Design review of a minibinder against a Palleronia Hpt domain

The starting design was an 88-residue helical minibinder that lay against its target, an Hpt domain protein from Palleronia, mainly through its first and fourth helices.

Target sequence: MIDDTPLIDMQRLAEMRDDFGAEILPELHALFVSEAAVLVERIGAEDGADLVPLVHTLKGSAQTMGMARLVLVCKQAETALHEGRKTDPAMIAHLVEQSADAFAGECGCQIRNSDKIGSAVMSR

Starting binder: QLLREIERSVRLFERIVERLAKNRFDEEIQEKMVERFIESLRELDEEDIEEAEEAFAEFVAELLPDADDDDVQILVSIFRMGVFRARQ

Folding the sequences together gives this model.
Amino acid sequence: MIDDTPLIDMQRLAEMRDDFGAEILPELHALFVSEAAVLVERIGAEDGADLVPLVHTLKGSAQTMGMARLVLVCKQAETALHEGRKTDPAMIAHLVEQSADAFAGECGCQIRNSDKIGSAVMSR
Amino acid sequence: QLLREIERSVRLFERIVERLAKNRFDEEIQEKMVERFIESLRELDEEDIEEAEEAFAEFVAELLPDADDDDVQILVSIFRMGVFRARQ
Repeated sequence: MIDDTPLIDMQRLAEMRDDFGAEILPELHALFVSEAAVLVERIGAEDGADLVPLVHTLKGSAQTMGMARLVLVCKQAETALHEGRKTDPAMIAHLVEQSADAFAGECGCQIRNSDKIGSAVMSR
Repeated sequence: QLLREIERSVRLFERIVERLAKNRFDEEIQEKMVERFIESLRELDEEDIEEAEEAFAEFVAELLPDADDDDVQILVSIFRMGVFRARQ
């Protein structure tokens, strides 16, 4: 099920860190965000067969980034479009935002400091 | 600055090409891919990014006819994203 698929494939992300170094990941994130914003806007504005190349492009970018749930949703959207069925542009846009945020959180730009005192206080 | 953005994009692309090269193609093919990427960035023509992407995909298919489809898609995606970014 889509909800059971992680936003980020952590094995893929670990491979990218090993191959390219962790410092390259923020640059990949910036490239993805720049393109994905335009793709999402066009997906929201286009209709029918004109969506196929946009969704295909988004799928390719998501695969590159290890955004496993977004890849799955794009594959399902491609199938629906080829069968003449509708997609949900708002759901795709939301998932792109979620995936980009998850990637940013994993790329080490804002490594969470361990503040266990604060966490314990927030527990009842 | 545009020149620094081009340099960053080229370094990123070189890294990806090097990863995909693992025992699959030699250093000359890697250089040709990087030079083609640099050429596309320098032209910064307002012509269609989809045309540039398509031409690059054909270039890769001729250079690496046996490459895995997923690896080709990564190369093409990084190329497209890099060209897109440089035009911003």

Binder helix 1 rested on the target's Asp19, Phe20 and Leu28, while helix 4 ran across target Leu31, Ser34, Glu35, Val38, Thr57, Ser61 and Thr64. All structures and effects on binding here were computed by prediction, and none was measured.

The first variant, R8L, replaced a helix 1 arginine that grazed target Glu27. It was likely a wash for predicted binding, and the start remained the running best. The leucine reached target Met122 and binder Leu12 met target Glu27, but binder Ile74 left target Thr64, so gains and losses may have cancelled.

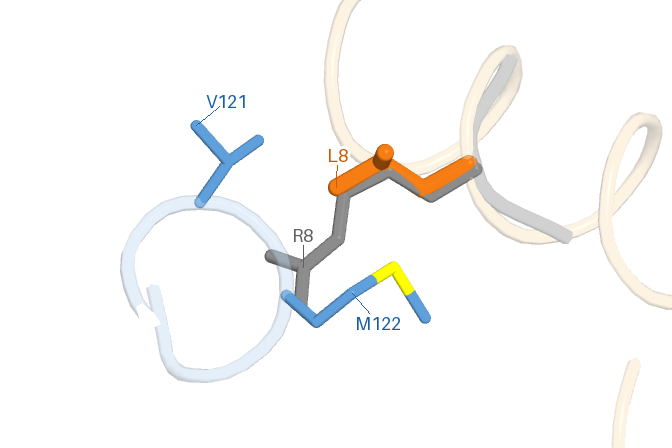
R8L near target Val121 and Met122, with the old binder laid onto the new pose, the old side chain gray, the new one orange and target residues blue. Each close-up shows one of several predicted models, with close polar atoms joined by dashes; the text goes by what most predictions agree on, which may be fewer bonds.

M81R changed a helix 4 methionine that packed against target Leu31 and Glu35. In a word, the prediction was worse. No reliable pose emerged, perhaps because a charged group suited the surface around that leucine poorly.

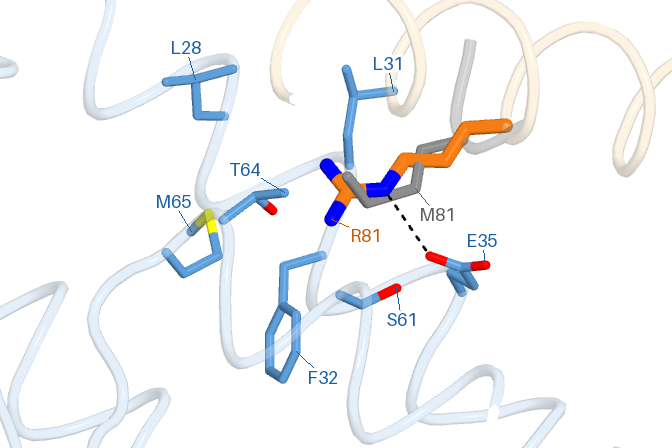
M81R with target Leu28, Leu31, Phe32 and Glu35.

M81D put an acid in place of the same methionine. Its computed effect on binding was unfavorable. The aspartate still touched target Leu31 but sat near the like charge of Glu35, and binder Arg85 lost Leu31. With both charges faring badly, the site seemed to prefer a nonpolar side chain.

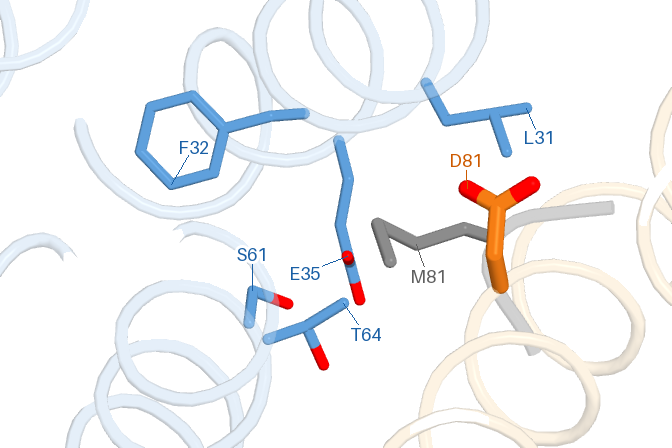
M81D with target Leu31, Phe32 and Glu35.

I74N replaced a helix 4 isoleucine resting on target Thr64. It was expected to strengthen the complex and became the running best. The asparagine kept that contact and added a hydrogen bond to the threonine, a plausible source of the gain. Binder Arg19 also gained a hydrogen bond to the backbone of target Phe20.

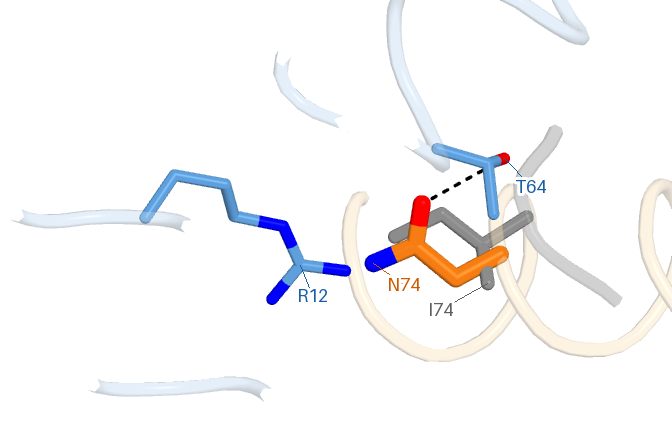
I74N with target Arg12 and Thr64.

L20F exchanged a helix 1 leucine that lay against target Phe20. This was a predicted improvement and was carried forward. The new ring packed on the same target residue, as binder Ile78 now did too, suggesting a fuller hydrophobic cluster.

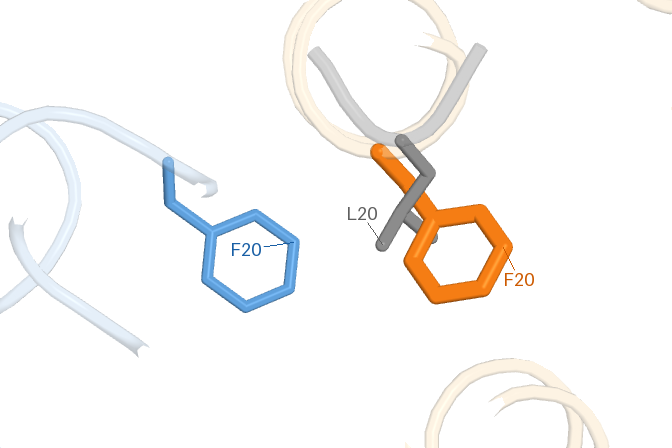
L20F with target Phe20.

L12M and F84Y came together. Binder Leu12 had touched target Glu27 and Leu31, and binder Phe84 had covered target Ser34, Glu35 and Val38. The predicted verdict was much worse. The methionine kept both contacts while the tyrosine lost Ser34. Its hydroxyl may have fitted poorly, but neither edit was tested alone.

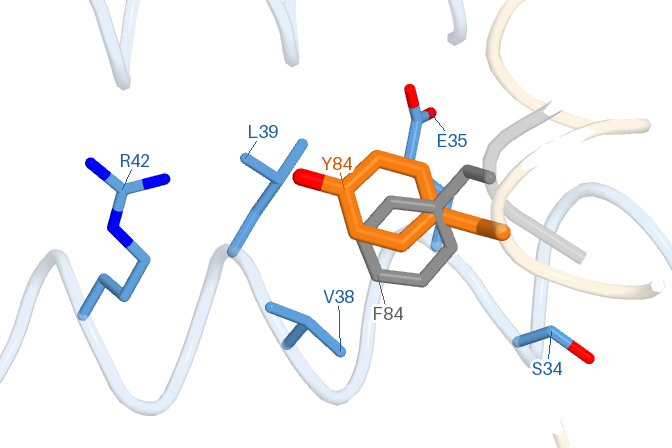
F84Y with target Ser34, Glu35 and Val38.

N74L removed the binder asparagine that hydrogen-bonded to target Thr64. The modelled effect was strongly unfavorable. The leucine lay against target Phe20 instead, and binder Ile78 lost both Phe20 and Thr64. As asparagine had outdone isoleucine too, a polar partner for the threonine probably mattered.

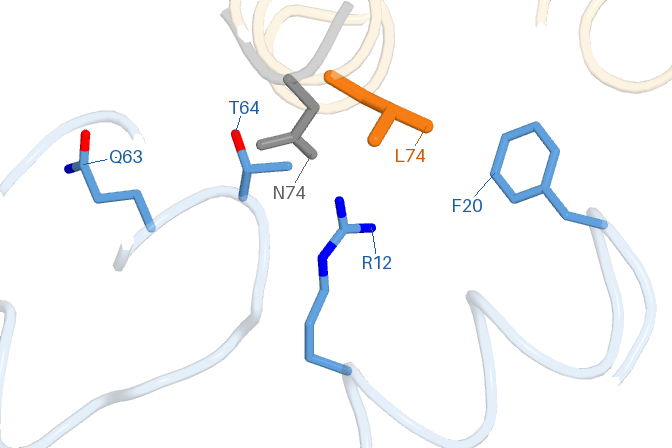
N74L with target Phe20 and Thr64.

R19W was paired with R85Y. Binder Arg19 had packed on target Phe20, bonded to its backbone and formed a salt bridge with Glu23, while binder Arg85 had touched target Leu31. The pair was expected to weaken the complex greatly. The tryptophan spread over target Arg12, Met16, Asp19 and Phe20, and the tyrosine added Ala30. These contacts apparently did not repay the lost arginine bonds and the separation of the two Phe20 rings, though the blame could not be divided.

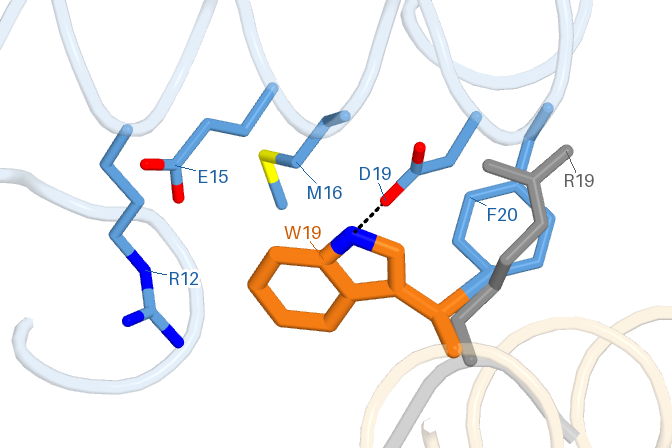
R19W with target Arg12, Met16, Asp19 and Phe20, the old binder laid onto the new pose.

I16R altered a helix 1 isoleucine packed against target Phe20. It was likely a major setback for predicted binding. The binder found no dependable placement, plausibly because a charge had entered a hydrophobic patch.

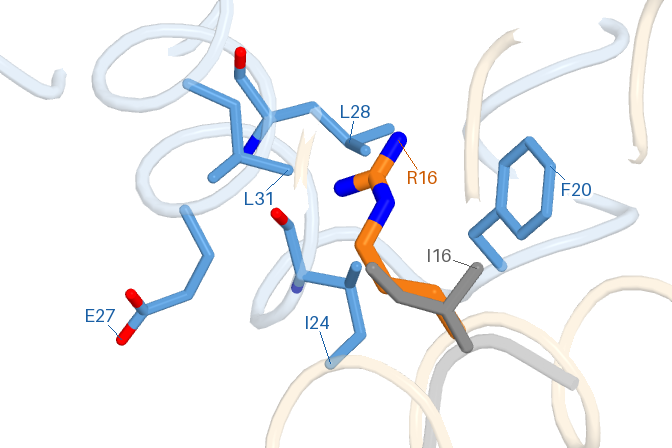
I16R laid onto the earlier design's pose, with target Phe20, Ile24 and Leu28.

R19E reversed the charge of the binder arginine that engaged target Phe20 and Glu23. The prediction came out far worse. The glutamate still touched Phe20 but made neither the backbone hydrogen bond nor the salt bridge, and target Asp19 and Glu23 presumably repelled it.

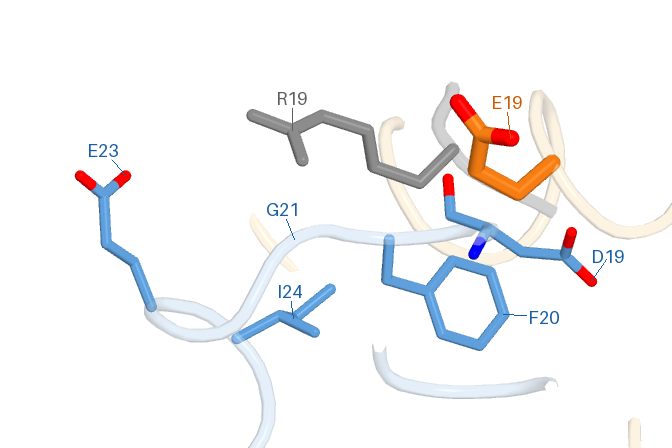
R19E with target Asp19, Phe20 and Glu23.

R19N changed that arginine alongside R80K, where binder Arg80 had bridged to target Glu35, hydrogen-bonded to Ser61 and packed on Thr57. The computed effect was sharply unfavorable. The asparagine hydrogen-bonded to target Glu23 and the Phe20 backbone, while the lysine kept only Thr57. Two salt bridges were gone, and either loss could have been responsible.

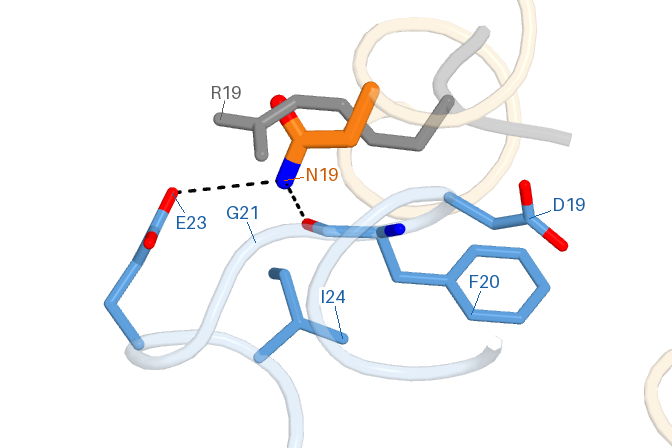
R19N with target Phe20 and Glu23.

K22I replaced a binder loop lysine that hydrogen-bonded to the backbone of target Asp18. It was expected to weaken the complex considerably. Isoleucine, whose side chain cannot donate such a bond, made no lasting contact, and binder Met81 and Phe84 lost some packing. The lysine may have anchored this edge of the interface.

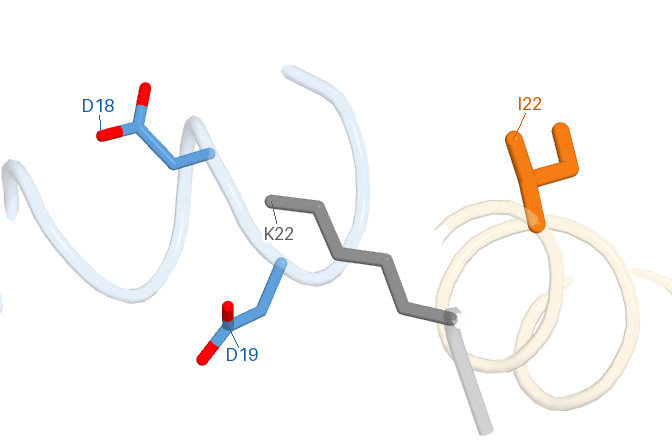
K22I with target Asp18 and Asp19.

R24Y and S77T changed a binder loop arginine salt-bridged to target Asp19 and a helix 4 serine hydrogen-bonded to target Thr64. Together they were a predicted setback. The tyrosine had no stable partner, and the new threonine touched Thr64 without the hydrogen bond. Either missing polar link might explain the result.

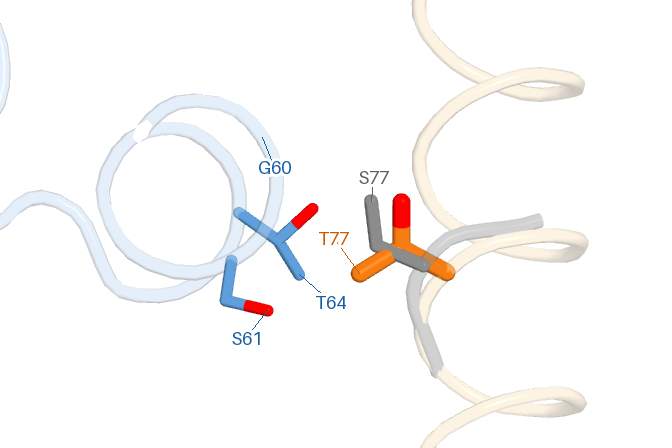
S77T with target Gly60, Ser61 and Thr64.

Q73D and G82S altered two helix 4 residues that only brushed target Thr64 and Leu31, respectively. In a word, the prediction was better, and both edits joined the running best. Both positions stayed peripheral, and binder Arg15 regained contact with target Ile24. Replacing a glycine can steady a helix, but the contacts explained little and neither edit was isolated.

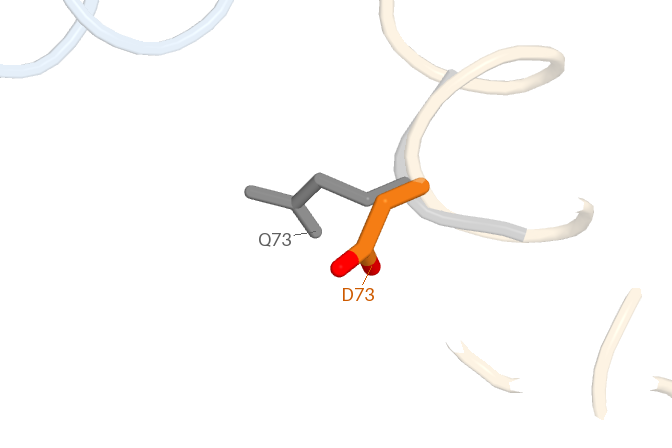
Q73D, with no target residue close enough to be drawn.

F20M came with R85K, changing the binder ring on target Phe20 and the binder arginine on target Leu31. The modelled effect was heavily unfavorable. The methionine kept Phe20 and the lysine added target Ala30 and Ser34, but binder Ile16 lost target Leu28 and binder Arg24 lost its salt bridge. A cost from removing the ring would fit the L20F result, although the lysine may have contributed.

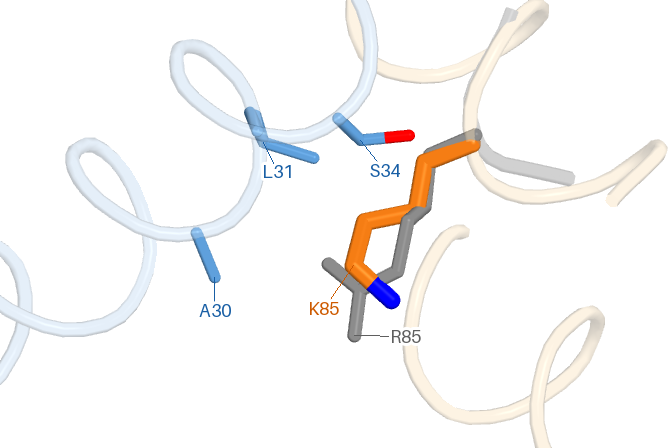
R85K with target Ala30, Leu31 and Ser34.

V34I enlarged a helix 2 valine with no lasting target contact. It was expected to weaken the complex. The isoleucine also stayed clear of the target, yet the two Phe20 rings parted and binder Arg24 lost target Asp19. The extra bulk may have shifted the binder's own packing.

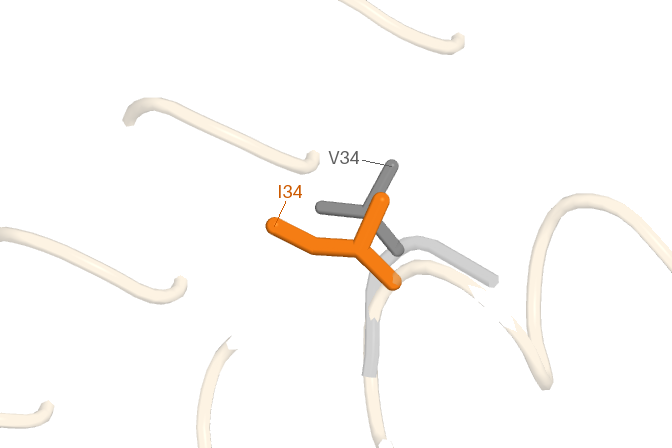
V34I, with no target residue near enough to be drawn.

R15E reversed the charge of a helix 1 arginine lying on target Ile24. It was likely an improvement in predicted binding and became the running best. The glutamate kept that contact, and binder Arg19 gained packing on target Glu23 and Ile24. An acid one helical turn away may have helped position that arginine.

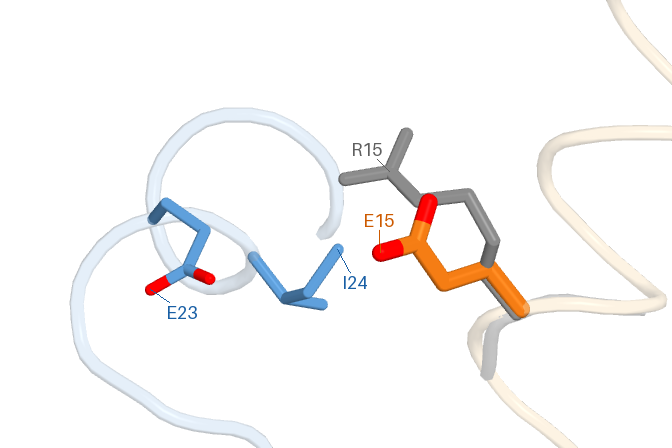
R15E with target Glu23 and Ile24.

I16V and D68P changed the binder isoleucine packed on target Phe20 and Leu28, and a binder loop aspartate with no steady target contact. The predicted verdict was much worse. The shorter valine lost Leu28, binder Arg19 gave up its new packing, and the Phe20 rings separated. An underfilled patch was a plausible cause, though the proline, still off the interface, could have strained its loop.

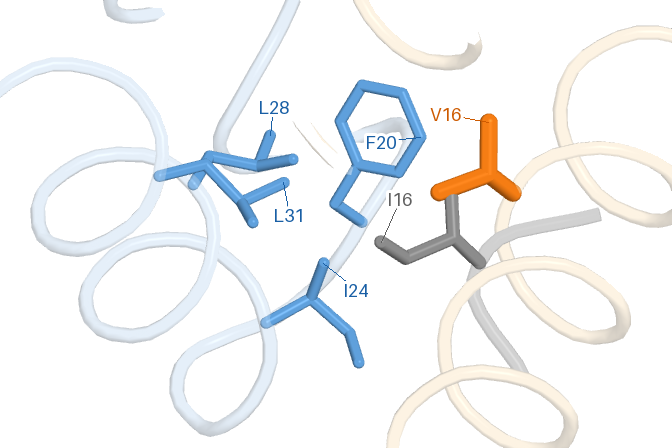
I16V with target Phe20, Ile24 and Leu28.

A52L enlarged a helix 3 alanine that had no persistent contact with the target. Its computed effect was about neutral, and it was not kept. The leucine likewise made none, which probably explained the indifference, although binder Leu12 picked up target Leu31.

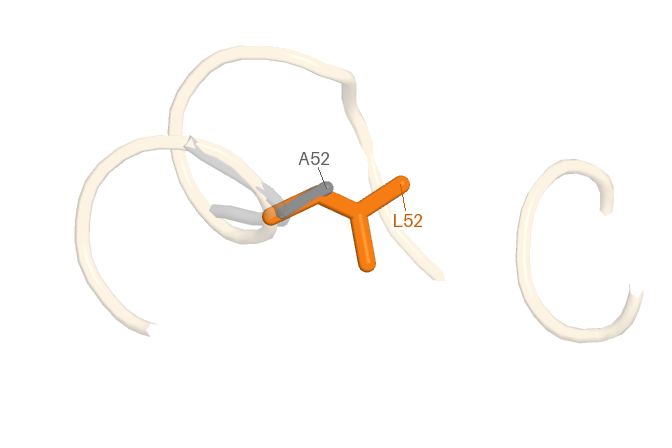
A52L, with no target residue within drawing range.

The best design overall carried R15E, L20F, Q73D, I74N and G82S. It was predicted to bind far better than the start, with a confidently modelled interface.

Final binder: QLLREIERSVRLFEEIVERFAKNRFDEEIQEKMVERFIESLRELDEEDIEEAEEAFAEFVAELLPDADDDDVDNLVSIFRMSVFRARQ

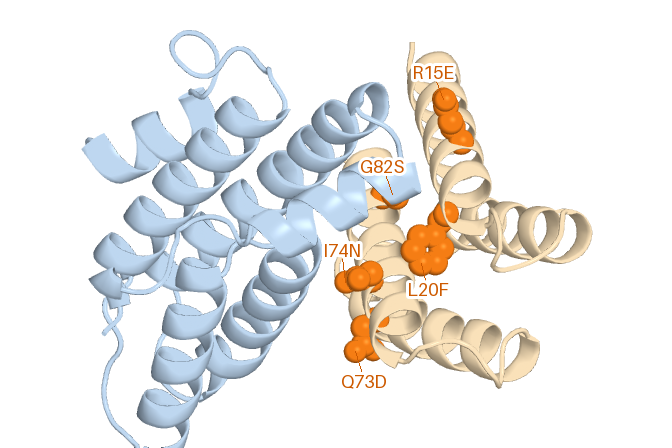
The whole final complex, with the target pale blue, the binder pale orange and side chains that differ from the start as orange spheres.

For this target, the predictions favored a nonpolar center with polar anchors around it. Binder Ile16, Phe20, Ile78 and Met81 covered the patch formed by target Phe20, Leu28, Leu31 and Phe32, and binder Phe84 extended the cover to target Val38. An aromatic ring did best at binder position 20, while charged replacements at 16 and 81 fared badly.

Around that center, the predictions favored binder Asn74 hydrogen-bonding to target Thr64, Arg19 engaging target Glu23 and the Phe20 backbone, and Lys22 reaching the target's Asp18 backbone. Binder Arg24, Ser77 and Arg80 also looked worth keeping for their bonds to target Asp19, Thr64 and Glu35, respectively, though they were changed only in paired edits. Positive charge was not favored everywhere, since glutamate outdid arginine at binder position 15. The changes to avoid were those that traded a polar anchor for hydrophobic bulk, and even a small enlargement off the interface, at binder position 34, carried a predicted cost.